The target is a MoaD/ThiS family protein from Methanomethylovorans, or possibly one domain of it. The site combines a strand bearing aromatic residues and an arginine, a serine-rich loop and a charged helix. The binder is an antibody Fv.

Target sequence: MKTSRSENISSTVSLSISMEPSKKQQKRMFFRYGTRYEDVLRELGINQETVILLKDGELVPLDEVASSGNLSIKKITSQG

Starting binder: VH: EVKLVESGGGLVQPGGSLSLSCAASGFDFKYYWMTWVRQPPGKALEWLALIRDKSNGETTEYSASVKGRFTISRDNSQSILYLQMNALRAEDSATYYCTREVLSKLGPDYWGQGTTLTVSS VL: DIQMTQSPASLSVSVGETVTITCRATKNVEIYLAWYQQKQGRSPQLLVYAASNLLDGVPSRFSGSGSGTQFSLRINSLQSEDFGNYYCQHSVNRPSTFGGGTKLEIK

The predicted pose of the binder on its target:
Amino acid sequence: MKTSRSENISSTVSLSISMEPSKKQQKRMFFRYGTRYEDVLRELGINQETVILLKDGELVPLDEVASSGNLSIKKITSQG
Amino acid sequence: EVKLVESGGGLVQPGGSLSLSCAASGFDFKYYWMTWVRQPPGKALEWLALIRDKSNGETTEYSASVKGRFTISRDNSQSILYLQMNALRAEDSATYYCTREVLSKLGPDYWGQGTTLTVSS
Amino acid sequence: DIQMTQSPASLSVSVGETVTITCRATKNVEIYLAWYQQKQGRSPQLLVYAASNLLDGVPSRFSGSGSGTQFSLRINSLQSEDFGNYYCQHSVNRPSTFGGGTKLEIK
């Protein structure tokens, strides 16, 4: 594990977060470097088993370290 | 609601040891970084130690003033944060607070009410 | 380690006045700066996080500004409940040091 120097955050992760299919406004949030997408979901109170994540339009795994950009959280719809 | 309750403070002689506890509730403790901060009577706040969450390996950081003498630890099953204090000195006399750090706030958002340690002969 | 220099150390002001408290870091802390209020006998309470974001429930008369090495907390139209101690803290790295505090006294 890295020390406080590895937490040298010359960059803050800035995410513009939108929920789908919700039509509510985007939410801009800031996170410390090293934050994973699963951590973001946990802070938002979202069950990660119920969603998929698109980062700037591309699917990302939940355990990936977040980078700045647009995060779209899409609910997984079960069959109708 | 988030709650942090410190306990274990008291009167100790120089060179002695004491363990503080912080009982956490109202949030999923294992996913949060936790810290200890102290405040001597009438003086400024002093950051002491950090322990990271489970997914970050529960790694620790210490201020130079306490490194080697104090040990931060956590019990995620009971949602308790600990501070083991050894080789206590008069300058360790203070109110000790536990805090929860939140990723989106880039730092602490909740503080306990504190527990007081007095080191004197 | 990064040192935080907070000024003024104390202020004595009347209700209704506007005050500004400053905090200067010896190194760039980006936006990793928080402001706390601590009333006598109580634990600190978060007012502002990430330099300028007001915590929900904190009165809008409080505002934070700055980035990098220089930061300010402004209190408009001071109320009697605003007296107490104010602290800044950086959290860009460890140790996450505090400023020396500002005691705000109401005349």

The prefixes H: and L: mark the binder's heavy and light chains, each numbered sequentially, and unprefixed residues belong to the target. Every structure and change in binding here is computed, and none has been confirmed by measurement.

## Round 1

Is the variant with H:T59->S, H:L103->I, L:Y32->F and L:S91->Q predicted to be the better binder?

Result: No, it is predicted worse, and the starting design remains the incumbent. There, H:L103 rests against target F31 and D39, L:Y32 hydrogen-bonds to T12, and L:S91 makes a backbone hydrogen bond to R32, while H:T59 has no lasting contact. The variant cannot be placed reliably, so we cannot tell which of these contacts suffer.

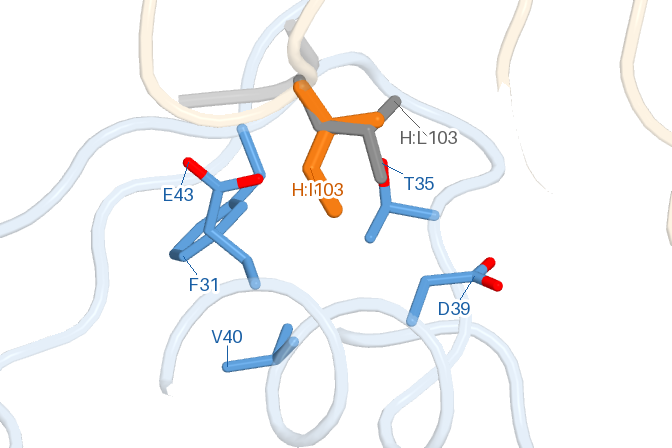
H:L103->I is shown near target F31, D39 and E43, with the old side chain gray, the new one orange and target residues blue. Dashes in these pictures mark polar contacts in a single prediction; only those that persist from model to model count as bonds in the text.

## Round 2

Do H:Y31->F and H:R52->K improve complementarity at the interface?

Result: Yes, predicted binding improves, and both mutations carry forward. H:F31 lies against target R42 as the tyrosine did, suggesting that the hydroxyl is dispensable. H:K52 gives up the arginine's salt bridge to E7 and finds no regular partner. These contacts do not explain the gain.

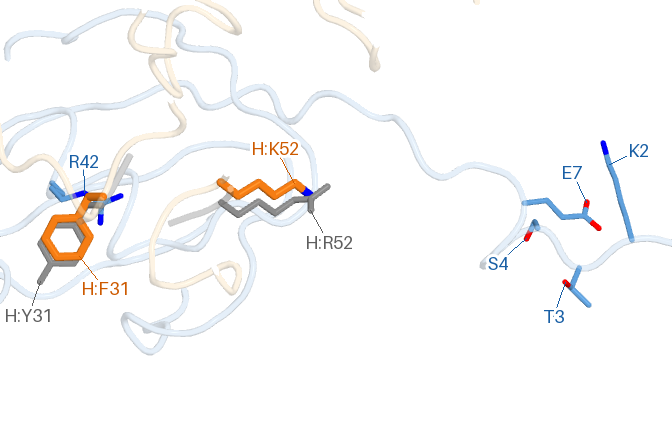
H:Y31->F and H:R52->K are shown with target residues including E7 and R42.

## Round 3

If we make H:L106->E and L:S91->D, do we lose affinity?

Result: Yes, predicted affinity falls sharply. In the incumbent, H:L106 sits against target F30 and F31, and L:S91 bonds through its backbone to R32. The variant has no dependable pose, but a carboxylate would plausibly pay to shed its water beside those aromatic rings.

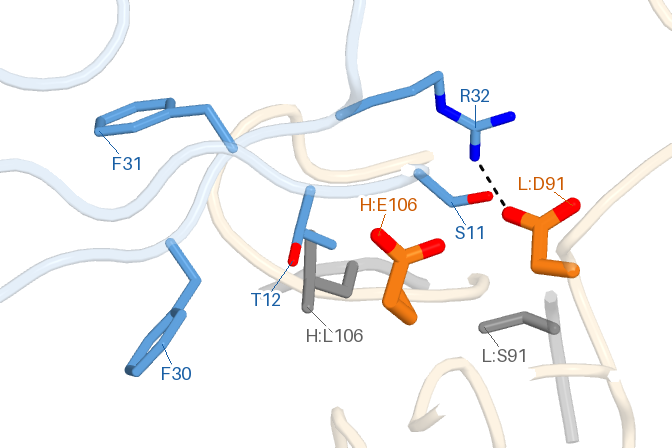
H:L106->E and L:S91->D appear beside target F30, F31 and R32.

## Round 4

How do H:F31->Q, H:L103->H, H:S104->R and L:R94->T affect the bound state?

Result: The modelled bound state is strongly destabilised, and its geometry becomes uncertain. Removing L:R94 might ease repulsion from target R32, but two nonpolar packing residues also turn polar. Arginine may be too large to replace H:S104, which fits against target F31 and hydrogen-bonds to E43.

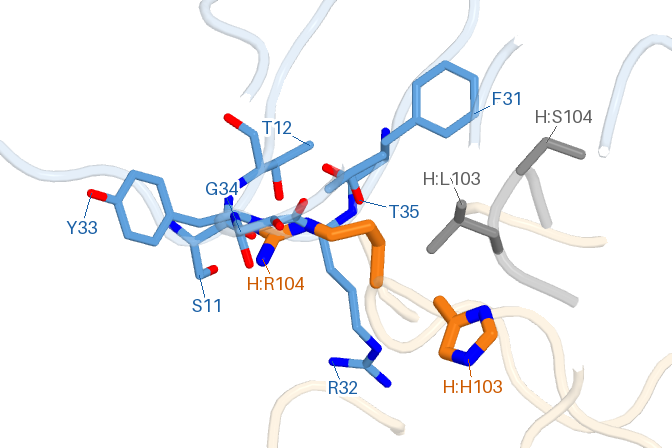
H:L103->H and H:S104->R are overlaid on the incumbent's pose near target F31, R32 and T35.

## Round 5

Are H:F31->W, H:S104->K, H:L106->E and L:I31->Y predicted to give a better binder?

Result: No, a far worse one is predicted, with no clear placement. H:S104, H:L106 and L:I31 normally cover target F30 and F31, while H:F31 meets R42. Adding charge and bulk around the aromatic patch probably spoils the fit, though no single mutation can be blamed.

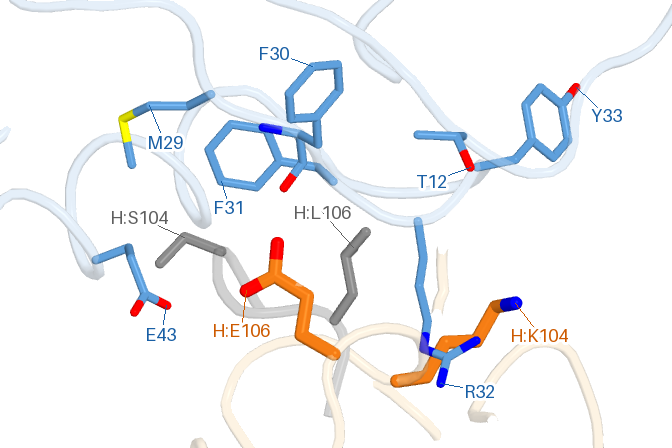
H:S104->K and H:L106->E are laid onto the incumbent's pose beside target F30, F31 and E43.

## Round 6

Do H:L103->K, L:E30->L, L:Y32->F and L:V92->R make the surfaces more complementary?

Result: No, computed binding worsens greatly, and no trustworthy pose emerges. L:E30 and L:Y32 lose the groups that hydrogen-bond to target S11 and T12. Lysine replaces a leucine lying against target F31 and D39, and L:R92 puts a positive charge where valine grazed R32. Any of these could contribute.

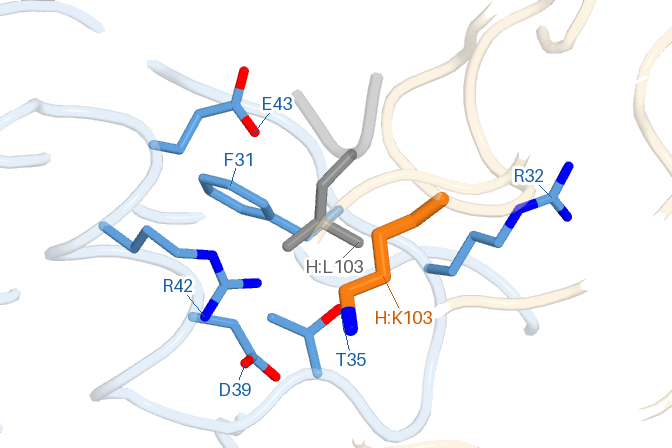
H:L103->K is superimposed on the incumbent's pose near target F31, D39 and E43.

## Round 7

Do H:W33->Q and L:Y32->V cost us affinity?

Result: No, predicted affinity is roughly kept, and the incumbent stays. H:Q33 loses the tryptophan's packing against target R32. L:V32 only brushes S11, T12 and R32, without the tyrosine's hydrogen bonds, and L:E30 loses its bond to T12. Meanwhile, H:L106 gains contact with T12 and R32, including a backbone hydrogen bond to the latter, which may compensate.

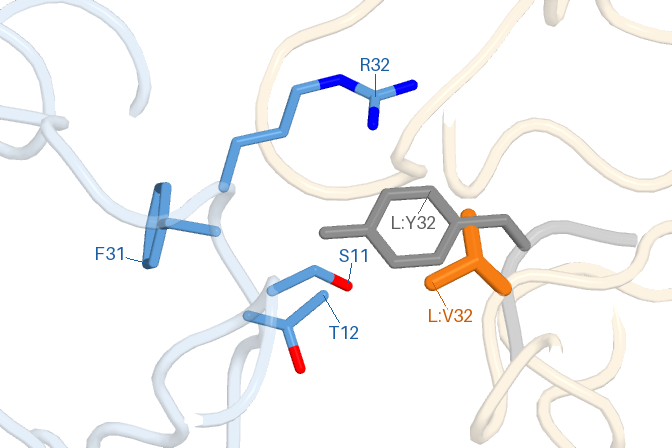
L:Y32->V is shown with target S11, T12, F31 and R32.

## Round 8

How would you characterise the impact of H:S104->P and L:S91->R on the bound state?

Result: It is predicted to be heavily destabilised. Proline lacks the hydroxyl that H:S104 can offer target E43, and it constrains the loop. L:R91 brings a long, positive side chain close to R32. Both are plausible costs, but the variant's pose is too uncertain to confirm either.

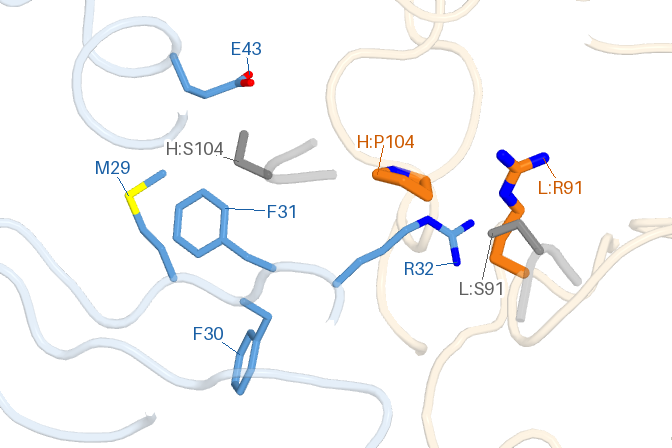
H:S104->P and L:S91->R are overlaid on the incumbent's pose near target F31, R32 and E43.

## Round 9

Is the variant with L:Y32->L and L:S91->A expected to bind better?

Result: No, it is predicted worse. Leucine lies against target S11 and T12 but cannot replace the tyrosine's hydrogen bonds, and neither mutated position now contacts R32. H:L106 trades F30 for R32. H:S55 gains a hydrogen bond to D39, but H:D53 also approaches that like charge. Alanine retains the backbone atoms of L:S91, so the lost backbone bond suggests a local shift.

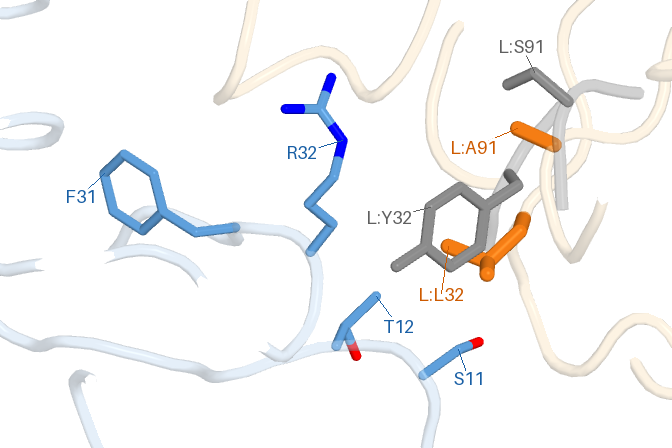
L:Y32->L and L:S91->A appear with target S11, T12 and R32.

## Round 10

Do H:S55->L and L:S91->H improve the fit to the target?

Result: No, predicted binding is much worse, without a settled pose. H:S55 only skims target R36, and leucine offers that charged group no polar partner. Histidine may crowd the spot where L:S91 bonds to R32. The two effects cannot be separated.

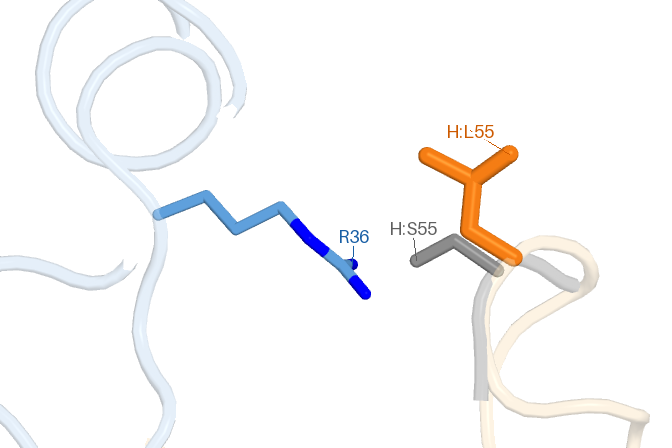
H:S55->L is laid onto the incumbent's pose beside target R36.

## Round 11

If we make H:F31->A, H:S104->A, L:E30->D and L:Y49->L, do we lose affinity?

Result: Yes, computed affinity drops steeply, and the binder's position is unresolved. The alanines remove the ring that meets target R42 and the hydroxyl beside E43. The shorter aspartate may struggle to reach S11 and T12. Framework residue L:Y49 has no persistent target contact, so any effect there is probably indirect.

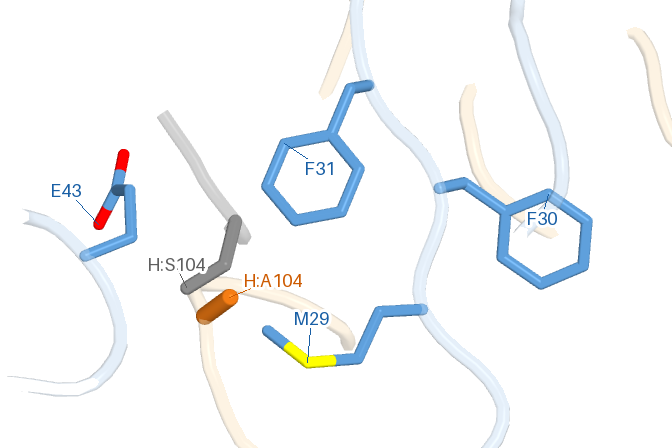
H:S104->A is shown with target M29, F30, F31 and E43.

## Round 12

What do H:V102->E and L:Y32->F do to the bound state?

Result: The modelled bound state is stabilised, and this variant becomes the incumbent. L:F32 loses the tyrosine's hydrogen bonds but nestles against target S11, T12 and R32. L:I31 gains packing with T12, as does H:L103 with E43, and L:E30 exchanges a bond to S11 for one to the T12 backbone. H:E102 sits near the like charge of E43, which valine hardly touched. The added packing may outweigh that repulsion.

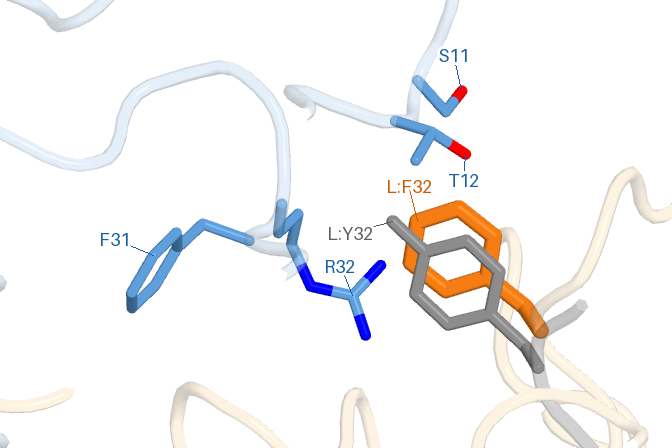
L:Y32->F appears beside target S11, T12, F31 and R32.

## Round 13

Are H:F31->Y, H:E102->T, H:L103->P and L:V92->Y predicted to make a better binder?

Result: No, the variant is predicted worse, and its pose shifts. H:T102 hydrogen-bonds to target E43, both it and H:P103 make backbone bonds to R32, and H:K105 gains a salt bridge to E43. H:Y31 still meets R42. However, L:Y92 loses the valine's backbone bond to R32, and H:L106 leaves target F30 and F31. The new polar contacts apparently do not repay those losses.

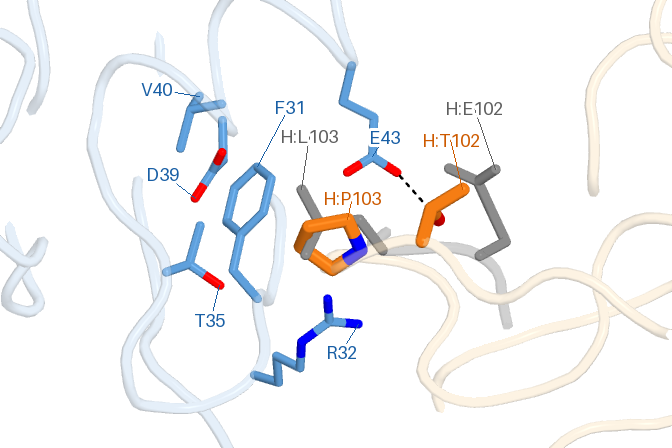
H:L103->P and H:E102->T are shown with target F31, R32, T35 and E43.

## Round 14

Do H:E102->V, H:L103->P, L:F32->Y and L:V92->I improve complementarity?

Result: Yes, predicted binding improves, giving a new incumbent. H:P103 gives up the leucine's contacts with target F31 and D39, but bonds backbone to backbone with R32 and fits against R32, T35 and E43. H:V102 removes the like charge beside E43, and L:Y32 hydrogen-bonds to the backbone of S11 and Y33. H:S55 gains a bond to R36, and L:R94 is no longer close to R32. Light-chain positions 91 and 92 lose their backbone bonds to R32, with L:I92 merely grazing S11.

Two of these mutations undo round 12, so the advance over the round 2 design comes from H:P103 and L:I92 as a pair. Proline may hold the loop in a suitable shape, though round 13 suggests that any benefit depends on the surrounding residues.

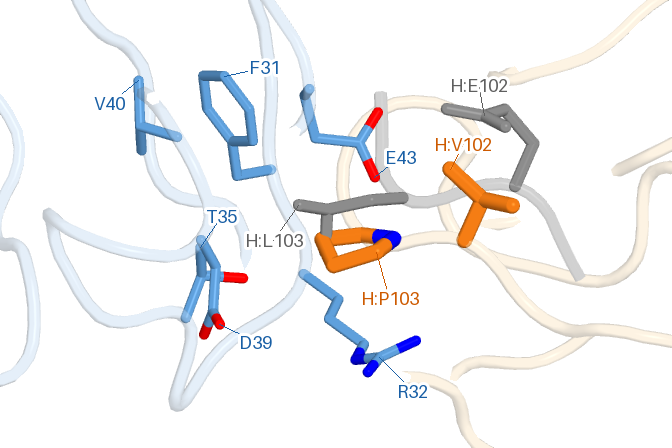
H:L103->P and H:E102->V are shown with target F31, R32, T35 and E43.

## Round 15

Would H:F31->E and H:P103->Y lose us affinity?

Result: Yes, predicted affinity falls a long way, and no reliable pose remains. Glutamate could in principle pair with target R42, but it removes the ring resting there. Tyrosine adds bulk and frees the backbone where proline bonds to R32, which may disrupt the loop's fit.

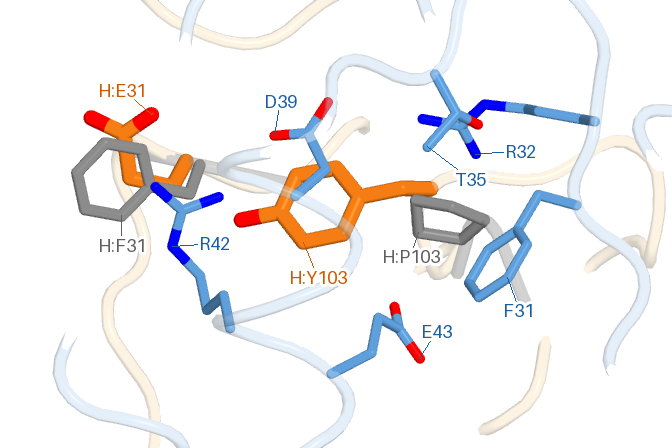
H:P103->Y and H:F31->E are overlaid on the incumbent's pose near target R32, T35, R42 and E43.

## What the target wants

The best design overall comes from round 14 and is predicted to bind far better than the start. Its net mutations are H:Y31->F, H:R52->K, H:L103->P and L:V92->I.

Final binder: VH: EVKLVESGGGLVQPGGSLSLSCAASGFDFKFYWMTWVRQPPGKALEWLALIKDKSNGETTEYSASVKGRFTISRDNSQSILYLQMNALRAEDSATYYCTREVPSKLGPDYWGQGTTLTVSS VL: DIQMTQSPASLSVSVGETVTITCRATKNVEIYLAWYQQKQGRSPQLLVYAASNLLDGVPSRFSGSGSGTQFSLRINSLQSEDFGNYYCQHSINRPSTFGGGTKLEIK

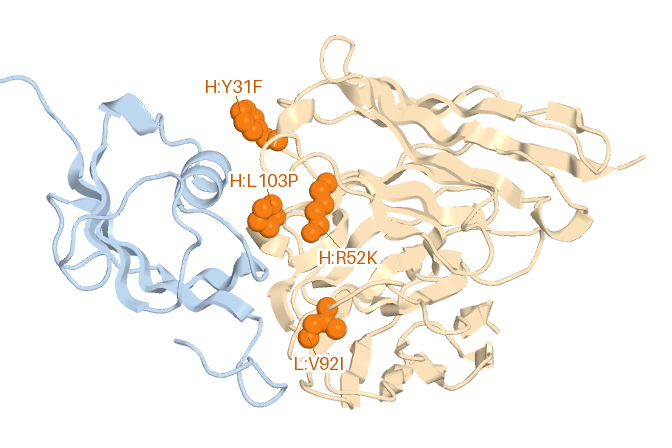
The final complex shows the target in pale blue and the binder in pale orange, with side chains that differ from the start as orange spheres.

The predictions favor nonpolar cover for target F30 and F31, supplied by H:L106 and L:I31, beside a small hydrogen-bonding residue, H:S104, that reaches E43. Around R32, they favor H:P103 and its backbone bond, in a setting that preserves that cover. H:W33 adds packing there, although it can be replaced along with L:Y32 at little predicted cost.

At the edges, the favored design sets aromatic H:F31 and H:Y32 against R42, polar H:S55 by R36, and the carboxylate of L:E30 along S10 to T12. A ring at light-chain position 32 suits S11, T12 and R32, with tyrosine and phenylalanine each appearing in improved designs.

The predictions argue against charge in place of H:L106, large or positive side chains at heavy-chain positions 103 and 104, and loss of the H:F31 ring. Every variant replacing H:S104 or L:S91 also fares worse, even with alanine. Because mutations always come in groups here, these preferences are inferences from combinations.